The target is an ABM domain-containing protein from Oceanospirillaceae, and the sequence used here may be just one domain of it. The binding site is largely helical, with contributions from neighboring strands and a loop.

Target sequence: MTDSHLSNTSFLWVSAGLTVPEDKNPQTASEELAKLRLATIEEVGCFQFEVKPHNDNPRKFTLWEKWTDQEALTQHFQEPHTLHYLSLELTQVDYIEKLGDTL

The binder is a nanobody (VHH) of 117 residues, starting from this sequence: QVQLQESGGGLVQAGGSLRLSCAASGSTFGLNIRGWYRQAPGKQRELVAVIYKDKPKYADSVKGRFTISRDNAKNTVYLQMDSLRPEDTAVYYCNALDPEENVKFYWGQGTQVTVSS

Predicted structure:
Amino acid sequence: MTDSHLSNTSFLWVSAGLTVPEDKNPQTASEELAKLRLATIEEVGCFQFEVKPHNDNPRKFTLWEKWTDQEALTQHFQEPHTLHYLSLELTQVDYIEKLGDTL
Amino acid sequence: QVQLQESGGGLVQAGGSLRLSCAASGSTFGLNIRGWYRQAPGKQRELVAVIYKDKPKYADSVKGRFTISRDNAKNTVYLQMDSLRPEDTAVYYCNALDPEENVKFYWGQGTQVTVSS
């Protein structure tokens, strides 16, 4: 067993909550988030990017993300697809939590 | 607080050039991703160019015609727009983003660019 088998314990996990503001259309946000997901899962440093709508609140979404490291996440915020989505101001961030690997 | 102020917009004929400036002031530490966006009437706001650590990226529609640059001493980002076309007509917004501190995203008030044929 070498250090290479242990290096994967340093993944960066992210959980984020988003809310569609009252003056924005939640269906539009859902469509644009789906496009963001499809583009994001093709990024080299992205292992997981899930966008989950809340069952009884069409204005809320929870994101479940897994990245190689912080540099991968920083690269994600430089991608045209990410910057385009943010520029639409369709959602507000309720929280972003950077998390370690599963205990 | 962060303030972003665009300048340099105006009316120009097709084929002409403009240079936009975006001066940032206030608590700008960490706002290391800087960009230009545009919004034409009835359309969604779209990315034009972004710069991080002096490495620019461009929308396909402006590659080879527009150049983003920054002057750290003046805390100012520029957009040199050459070979302008009528479809470049829009309000141009500058933007600053901290990718590590809750993804704070700041906008300027916008500057109008109108390209006449």
């Amino acid at each position: 067993m070498t250090d290479s088998h242990l290096s994967n314990t340093s993944f960066l996990w992210v959980s984020a909550g988003l809310t569609v503001p009252e003056d924005k259309n939640p269906q539009t946000a859902s469509e644009e988030l789906a496009k963001l997901r499809l583009a994001t899962i093709e990024e080299v440093g992205c292992f997981q990017f899930e966008v989950k709508p809340h069952n009884d609140n069409p204005r809320k979404f929870t994101l479940w993300e897994k990245w190689t490291d912080q540099e991968a996440l920083t690269q994600h915020f430089q991608e045209p697809h990410t910057l385009h989505y943010l520029s639409l101001e369709l959602t507000q961030v309720d929280y972003i939590e950077k998390l370690g690997d599963t205990l | 607080q962060v303030q972003l102020q665009e300048s340099g917009g105006g009316l120009v004929q097709a084929g002409g050039s403009l240079r936009l400036s975006c001066a940032a002031s206030g608590s700008t530490f960490g706002l290391n991703i800087r960009g230009w966006y545009r919004q034409a009437p009835g359309k969604q706001r779209e990315l034009v160019a972004v710069i991080y650590k002096d490495k620019p990226k461009y929308a396909d529609s402006v590659k080879g015609r527009f150049t983003i640059s920054r002057d750290n001493a003046k805390n100012t980002v520029y957009l040199q727009m050459d070979s302008l076309r009528p479809e470049d007509t829009a309000v141009y917004y500058c933007n600053a983003l901290d990718p590590e501190e809750n993804v704070k995203f700041y906008w300027g008030q916008g500057t109008q660019v109108t390209v006449s044929s």

All structures and binding effects described here are computational predictions, not laboratory measurements. Residues are numbered sequentially along each chain, without an antibody numbering scheme. Each step makes substitutions in the binder and is compared with the reference, the best design up to that point.

Step 1 makes V103->R/F105->M in CDR3. The starting design has no reliably modelled placement on the target, so neither old residue has known partners. The pair is expected to help greatly, and it becomes the reference. R103 forms a salt bridge with target E65 and lies against F77, V93 and I96, while M105 rests on target L83, L86 and S87. Arginine plausibly fits because its hydrocarbon stem covers nonpolar surface while its tip reaches an acid, and flexible methionine can mold itself to a leucine-rich patch. The credit cannot be divided between them.

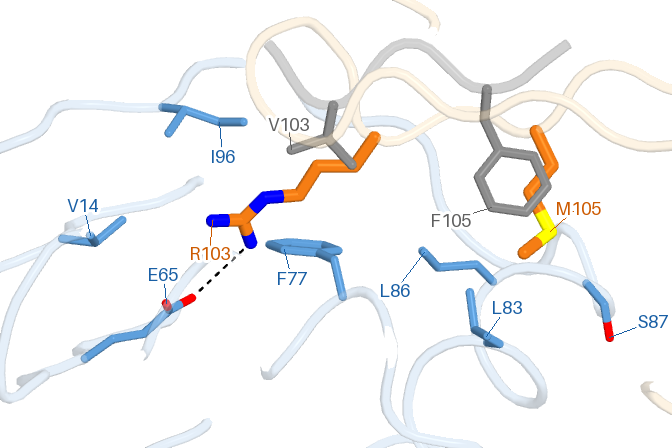
V103->R/F105->M near target E65, F77, L83, L86, S87 and I96, with old side chains in gray, new ones in orange and target residues in blue. Here and below, any dashes link polar atoms that lie close in one sampled model; the discussion ignores those that don't recur across predictions.

Step 2 tries I33->M/N102->M. In CDR1, I33 sits against target F77, and in CDR3, N102 only grazes target V93. A large loss of binding is predicted. The binder no longer settles into a dependable position, so there are no new contacts to interpret. Methionine may support F77 less well than the stiffer, branched isoleucine, but either substitution could be responsible.

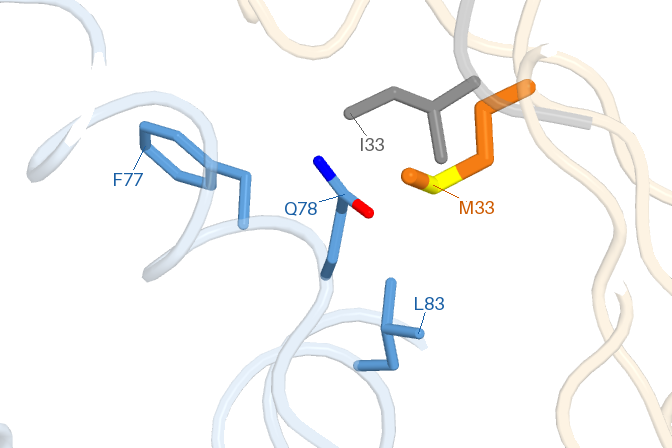
Position 33 for I33->M, with target F77, Q78 and L83.

Step 3, Y52->V, replaces a CDR2 tyrosine that lies across target T74 and Q78. This is expected to hurt. V52 keeps only Q78, and binder L97 also loses contact with target F77. Valine is probably too small to span the stretch of helix that the ring covers.

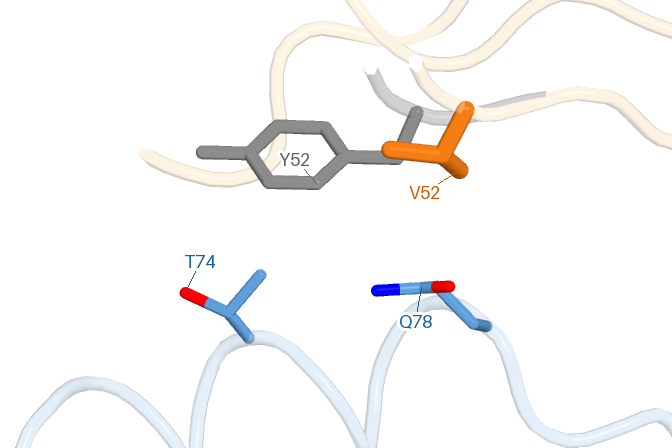
Y52->V beside target T74 and Q78.

In step 4, R103->M replaces the arginine that pairs with target E65 and covers F77, V93 and I96. The prediction is that it hurts. M103 keeps the same nonpolar partners but cannot form the salt bridge, which suggests that the charge matters. Elsewhere, binder E100 gains a backbone hydrogen bond to target K98, and binder L97 comes away from target L86.

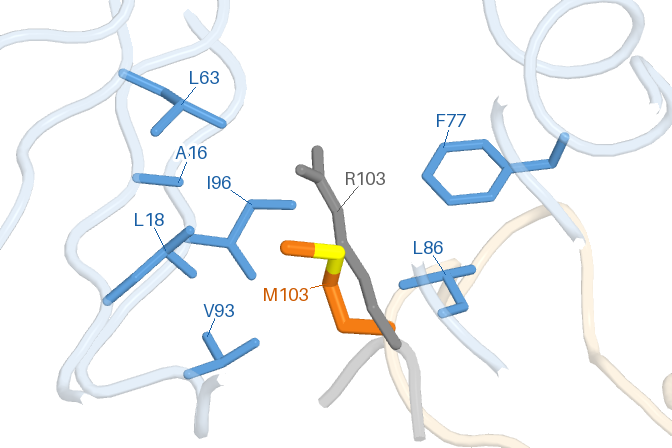
R103->M among target residues including L63, F77, V93 and I96.

Step 5 is L97->F, at a CDR3 leucine in contact with target F77 and L86. Binding is expected to suffer. F97 retains both partners, but binder R103 loses its salt bridge to target E65 and its hold on F77 and V93, while binder N102 moves against target F77 and I96. The larger ring seems to rearrange the loop at the arginine's expense.

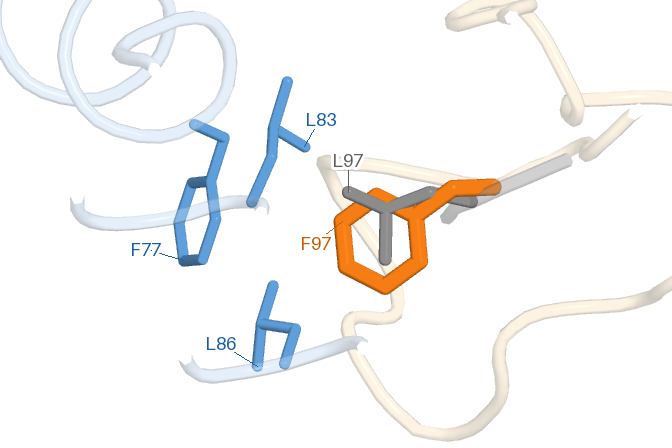
L97->F with target F77, L83 and L86.

Step 6 combines N102->Y/R103->N. N102 has only a glancing contact with target V93, whereas R103 holds E65, F77, V93 and I96. Together they are expected to hurt badly, and the model can no longer place the binder with confidence. Asparagine lacks both the reach and the charge of arginine, a likely cause, although the bulky tyrosine may contribute.

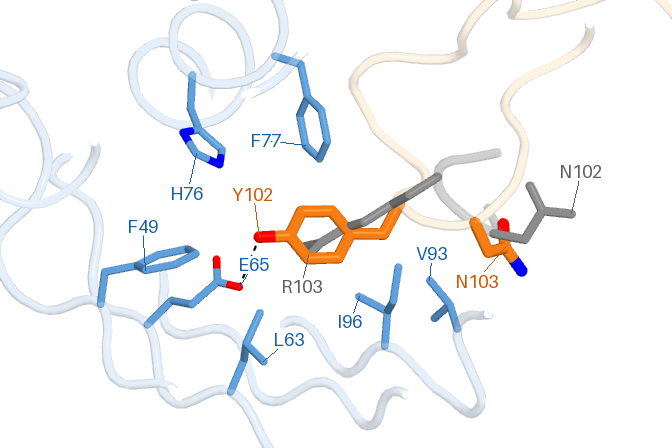
N102->Y/R103->N, with target residues including E65, F77, V93 and I96.

Step 7 puts R103->I in place of the residue linking target E65 with the F77, V93 and I96 patch. It is expected to weaken binding. I103 touches target F77, L86 and I96, and binder E100 gains contact with target Q70 and a backbone hydrogen bond to K98. As with methionine, nonpolar contact apparently does not repay the lost salt bridge.

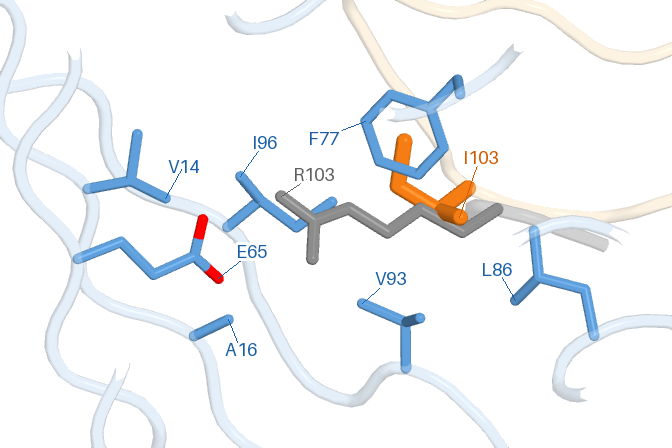
R103->I near target E65, F77, L86, V93 and I96.

Step 8 makes N102->G/M105->L. N102 skims target V93, and M105 spreads over target L83, L86 and S87. The modelled result is much poorer binding. G102 just brushes target I96, and L105 keeps only L86. Binder Y37 gains a hydrogen bond to the backbone of target L83, and binder E100 engages target Q70 and K98, without rescuing the design. Leucine may lack methionine's reach, or glycine may loosen the loop.

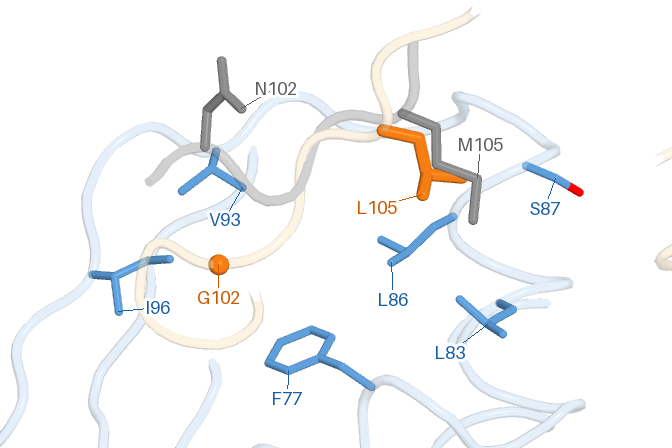
N102->G/M105->L with target F77, L83, L86, S87, V93 and I96.

Step 9, R103->Y, offers a ring where arginine meets target E65, F77, V93 and I96. This is expected to hurt. Y103 keeps F77 and I96 but makes no salt bridge. The loop also shifts: binder L97 trades target L86 for L83, binder P99 leaves target F77, and binder N102 settles against target V93 and I96. A rigid, neutral ring seems a poor stand-in for a flexible, charged chain.

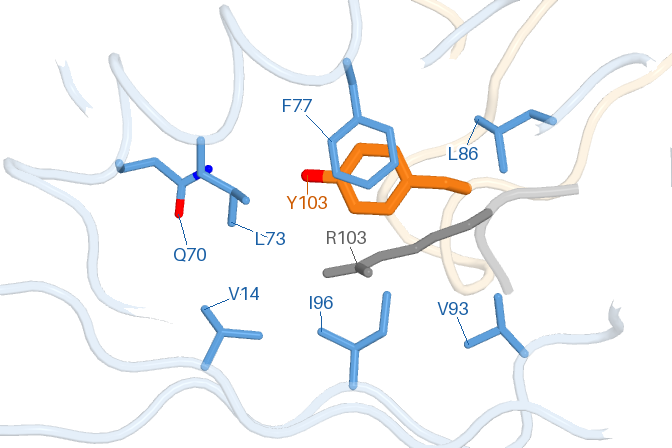
R103->Y among target residues including L73, F77, V93 and I96.

Step 10 introduces K55->S/E101->G. K55 in CDR2 has no lasting contact with the target, and E101 in CDR3 only grazes target I96. The pair is expected to help substantially and is carried forward as the reference. Neither new residue touches more than its predecessor, but binder E100 now rests against target Q70 and makes a backbone hydrogen bond to K98. Glycine may let the loop bend more comfortably. However, the same E100 contacts appear in steps 7 and 8, so they alone do not explain the gain, and neither substitution is tested separately.

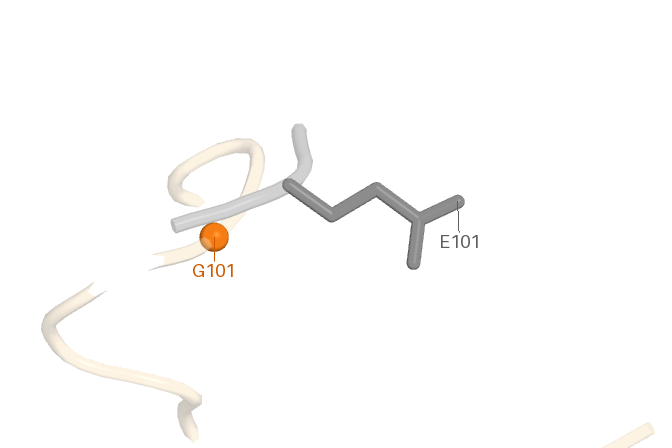
Position 101 for E101->G, with no target residue near enough to be drawn.

Step 11 pairs P99->A/R103->I. P99 in CDR3 lies against target T74 and F77, and R103 has its E65 salt bridge and nonpolar contacts. Weaker binding is predicted. A99 keeps only F77, while I103 touches target F77, L86, V93 and I96 without reaching E65. Binder E100 loses target Q70 and K98, though framework L47 gains target P80. Proline may help shape the loop, but isoleucine at 103 is already unfavorable alone.

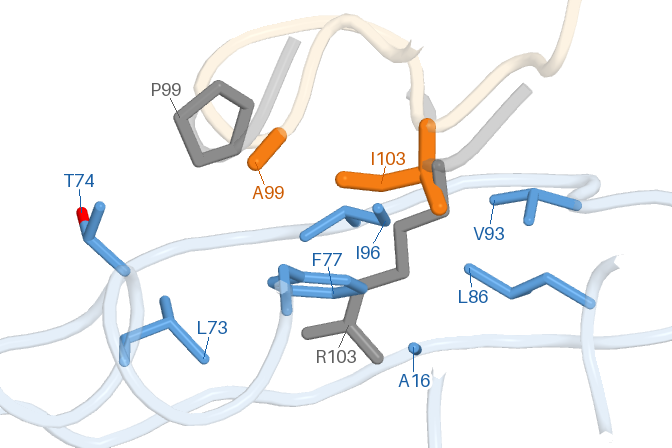
P99->A/R103->I near target T74, F77, L86, V93 and I96.

Step 12 tries Y52->S/N102->G, replacing the ring over target T74 and Q78 and an asparagine lightly touching target V93 and I96. This is expected to hurt considerably. S52 holds only Q78, and G102 grazes V93. Binder I33, Y37 and P99 lose target Q78, S87 and T74 respectively, although binder E100 gains a salt bridge to target K98. Such scattered losses suggest that the whole binder sits differently, with either substitution a possible cause.

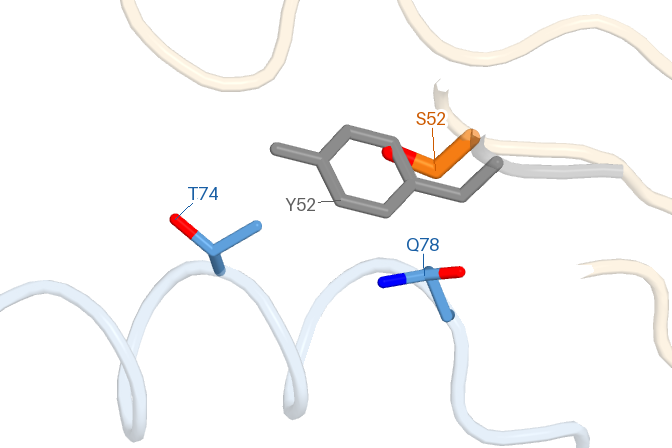
Position 52 for Y52->S, with target T74 and Q78.

In step 13, E100->D shortens the CDR3 glutamate that touches target Q70 and makes a backbone hydrogen bond to K98. It is expected to hurt. D100 forms a hydrogen bond to Q70 and a salt bridge with K98, binder K57 pairs with target E79, and binder L47 meets target P80. Yet binder R103 loses its salt bridge to target E65. The shorter acid may pull the loop away from a pairing worth more than the new ones.

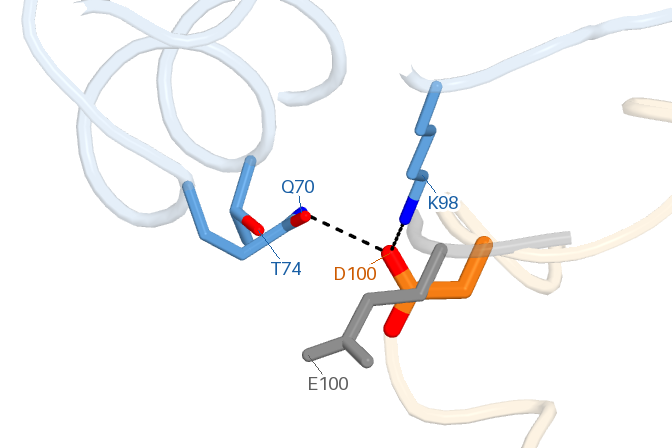
E100->D with target Q70, T74 and K98.

Step 14 makes Y52->K/R103->I, changing both the residue over target T74 and Q78 and the partner of target E65, F77, V93 and I96. A steep drop in binding is expected. K52 still touches T74 and Q78, and I103 touches F77, L86 and I96 with no salt bridge. The penalty exceeds those in the earlier steps with I103, hinting that lysine replaces the ring poorly despite reaching the same residues.

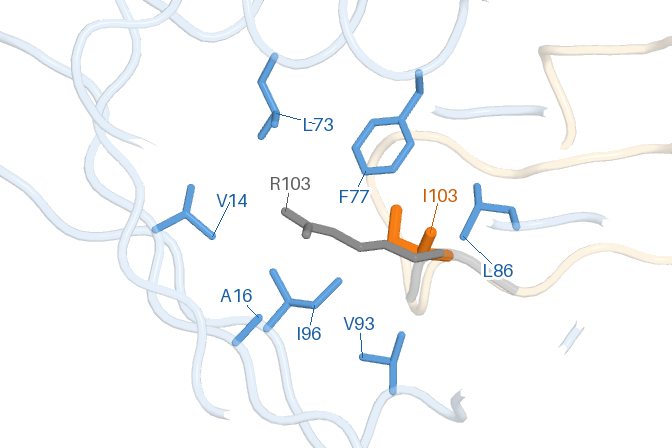
Position 103 for R103->I, near target L73, F77, L86, V93 and I96.

Step 15 revisits R103->Y, now in the reference carrying S55 and G101, where arginine still engages target E65, F77, V93 and I96. Here it is expected to hurt severely. Y103 again keeps just F77 and I96. The missing salt bridge is the likely cause, though the contacts do not explain why the cost is larger than in step 9.

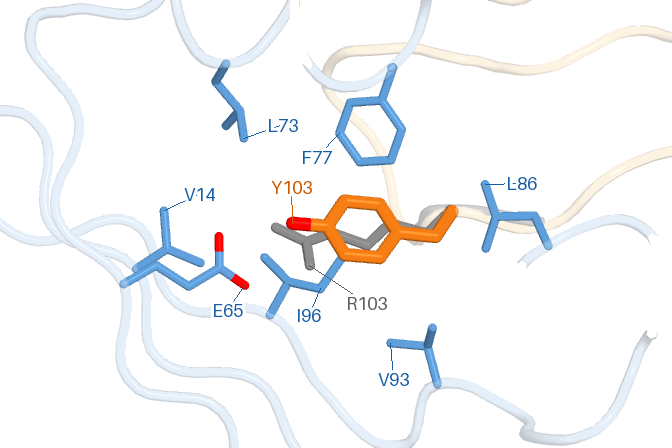
R103->Y with target residues including E65, F77, V93 and I96.

Step 16 is Y52->I/G101->Y. Y52 covers target T74 and Q78, while G101 has only a faint contact with target I96. Binding is predicted to fall sharply. I52 keeps both partners, and Y101 merely skims target V93 and I96. Binder K57 gains target Q78 and binder E100 forms a salt bridge with target K98, but binder I33, Y37 and P99 lose the same contacts as in step 12. Both steps remove Y52, so the ring may steady the binder's seating, although losing glycine could also matter.

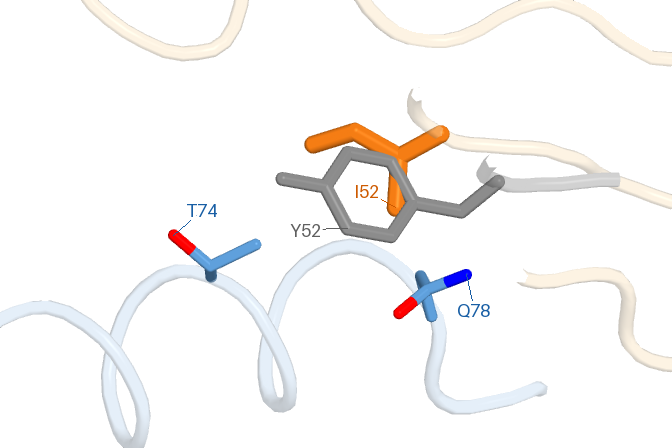
Position 52 for Y52->I, beside target T74 and Q78.

Step 17 tries R103->T/M105->S, where R103 engages target E65, F77, V93 and I96, and M105 covers target L83, L86 and S87. The pair is expected to hurt heavily. T103 only brushes I96, and S105 has no stable partner. Binder I33 loses target Q78, and binder P99 no longer lies against target T74 and F77. New polar links appear, including a salt bridge from binder R45 to target E89 and backbone hydrogen bonds from binder P99 and E100 to target T74 and Q70. These apparently cannot compensate for leaving the nonpolar surface uncovered.

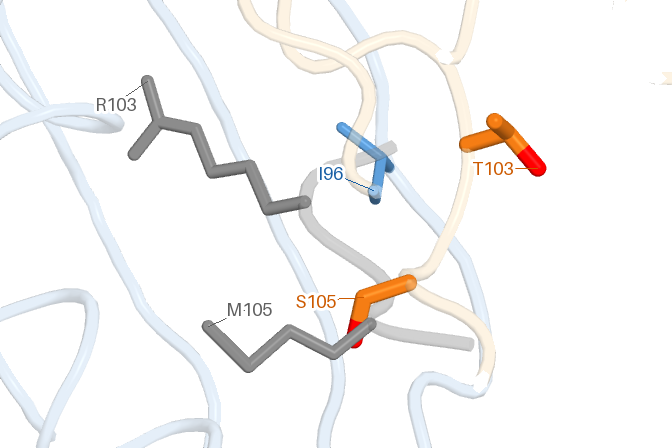
R103->T/M105->S with target I96, the old binder overlaid on the new pose.

Step 18, K57->W, changes a CDR2 lysine that makes only slight contact with target Q75 and Q78. This is expected to help, and the design becomes the reference. W57 lies against target P80, and binder L47 joins it there. The flat indole probably suits the nonpolar proline ring better than a mobile, charged lysine does.

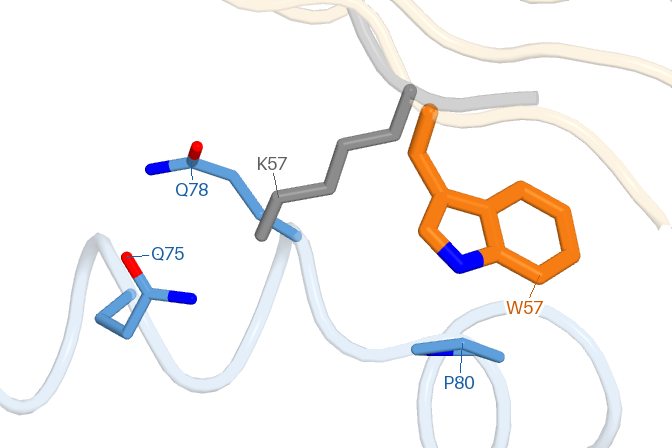
K57->W with target Q75, Q78 and P80.

Step 19 makes Y52->E, placing an acid where the ring covers target T74 and Q78. It is expected to hurt a great deal. E52 keeps only Q78, and target E89 loses its hydrogen bond with binder W107 while gaining a salt bridge with binder R45. Glutamate likely supplies too little flat surface, and its charge has no partner here.

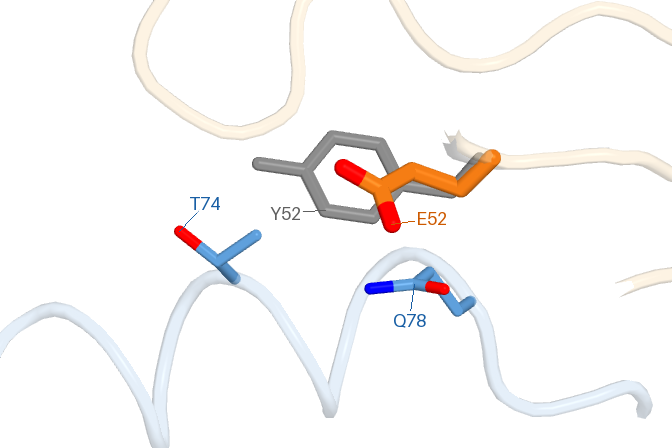
Y52->E next to target T74 and Q78.

The best design overall comes from step 18 and carries K55->S/K57->W/E101->G/V103->R/F105->M. It is predicted to bind far better than the start, with a confidently modelled interface.

Final sequence: QVQLQESGGGLVQAGGSLRLSCAASGSTFGLNIRGWYRQAPGKQRELVAVIYKDSPWYADSVKGRFTISRDNAKNTVYLQMDSLRPEDTAVYYCNALDPEGNRKMYWGQGTQVTVSS

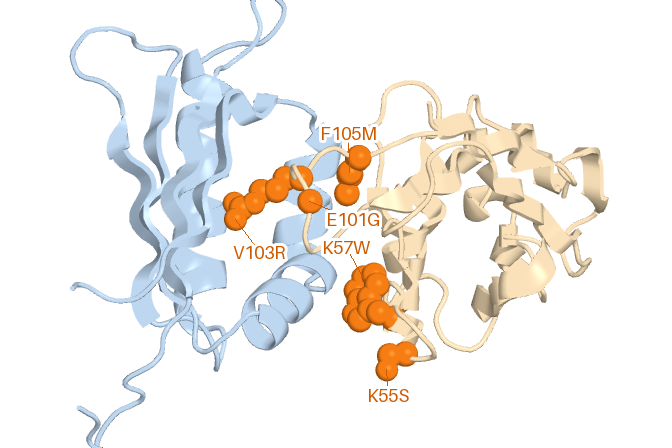
The whole final complex, with the target in pale blue, the binder in pale orange and side chains that differ from the start as orange spheres.

Against this target, the predictions favor broad nonpolar coverage around F77 together with a well-placed positive charge. Binder position 103 calls for arginine, which covers target F77, V93 and I96 while pairing with E65; methionine, isoleucine and tyrosine all fall short. Binder I33, L97 and P99 also surround target F77. Methionine at 105 suits target L83, L86 and S87, though it is never tested alone.

Along the helical face, the predictions favor rings: binder Y52 over target T74 and Q78, and binder W57 against target P80. Glutamate is preferred to aspartate at binder position 100, beside target Q70 and K98, and S55 and G101 are favored as a pair. Binder Y37, L47, V50 and W107 complete the contact with target P80, L83, S87 and E89, but are not varied.

The changes predicted to be worth avoiding are removing the ring at 52, enlarging L97 to phenylalanine, placing small polar residues at both 103 and 105, and anything else that breaks the pairing of binder R103 with target E65. Extra hydrogen bonds or salt bridges elsewhere do not make up for these losses in the modelled designs.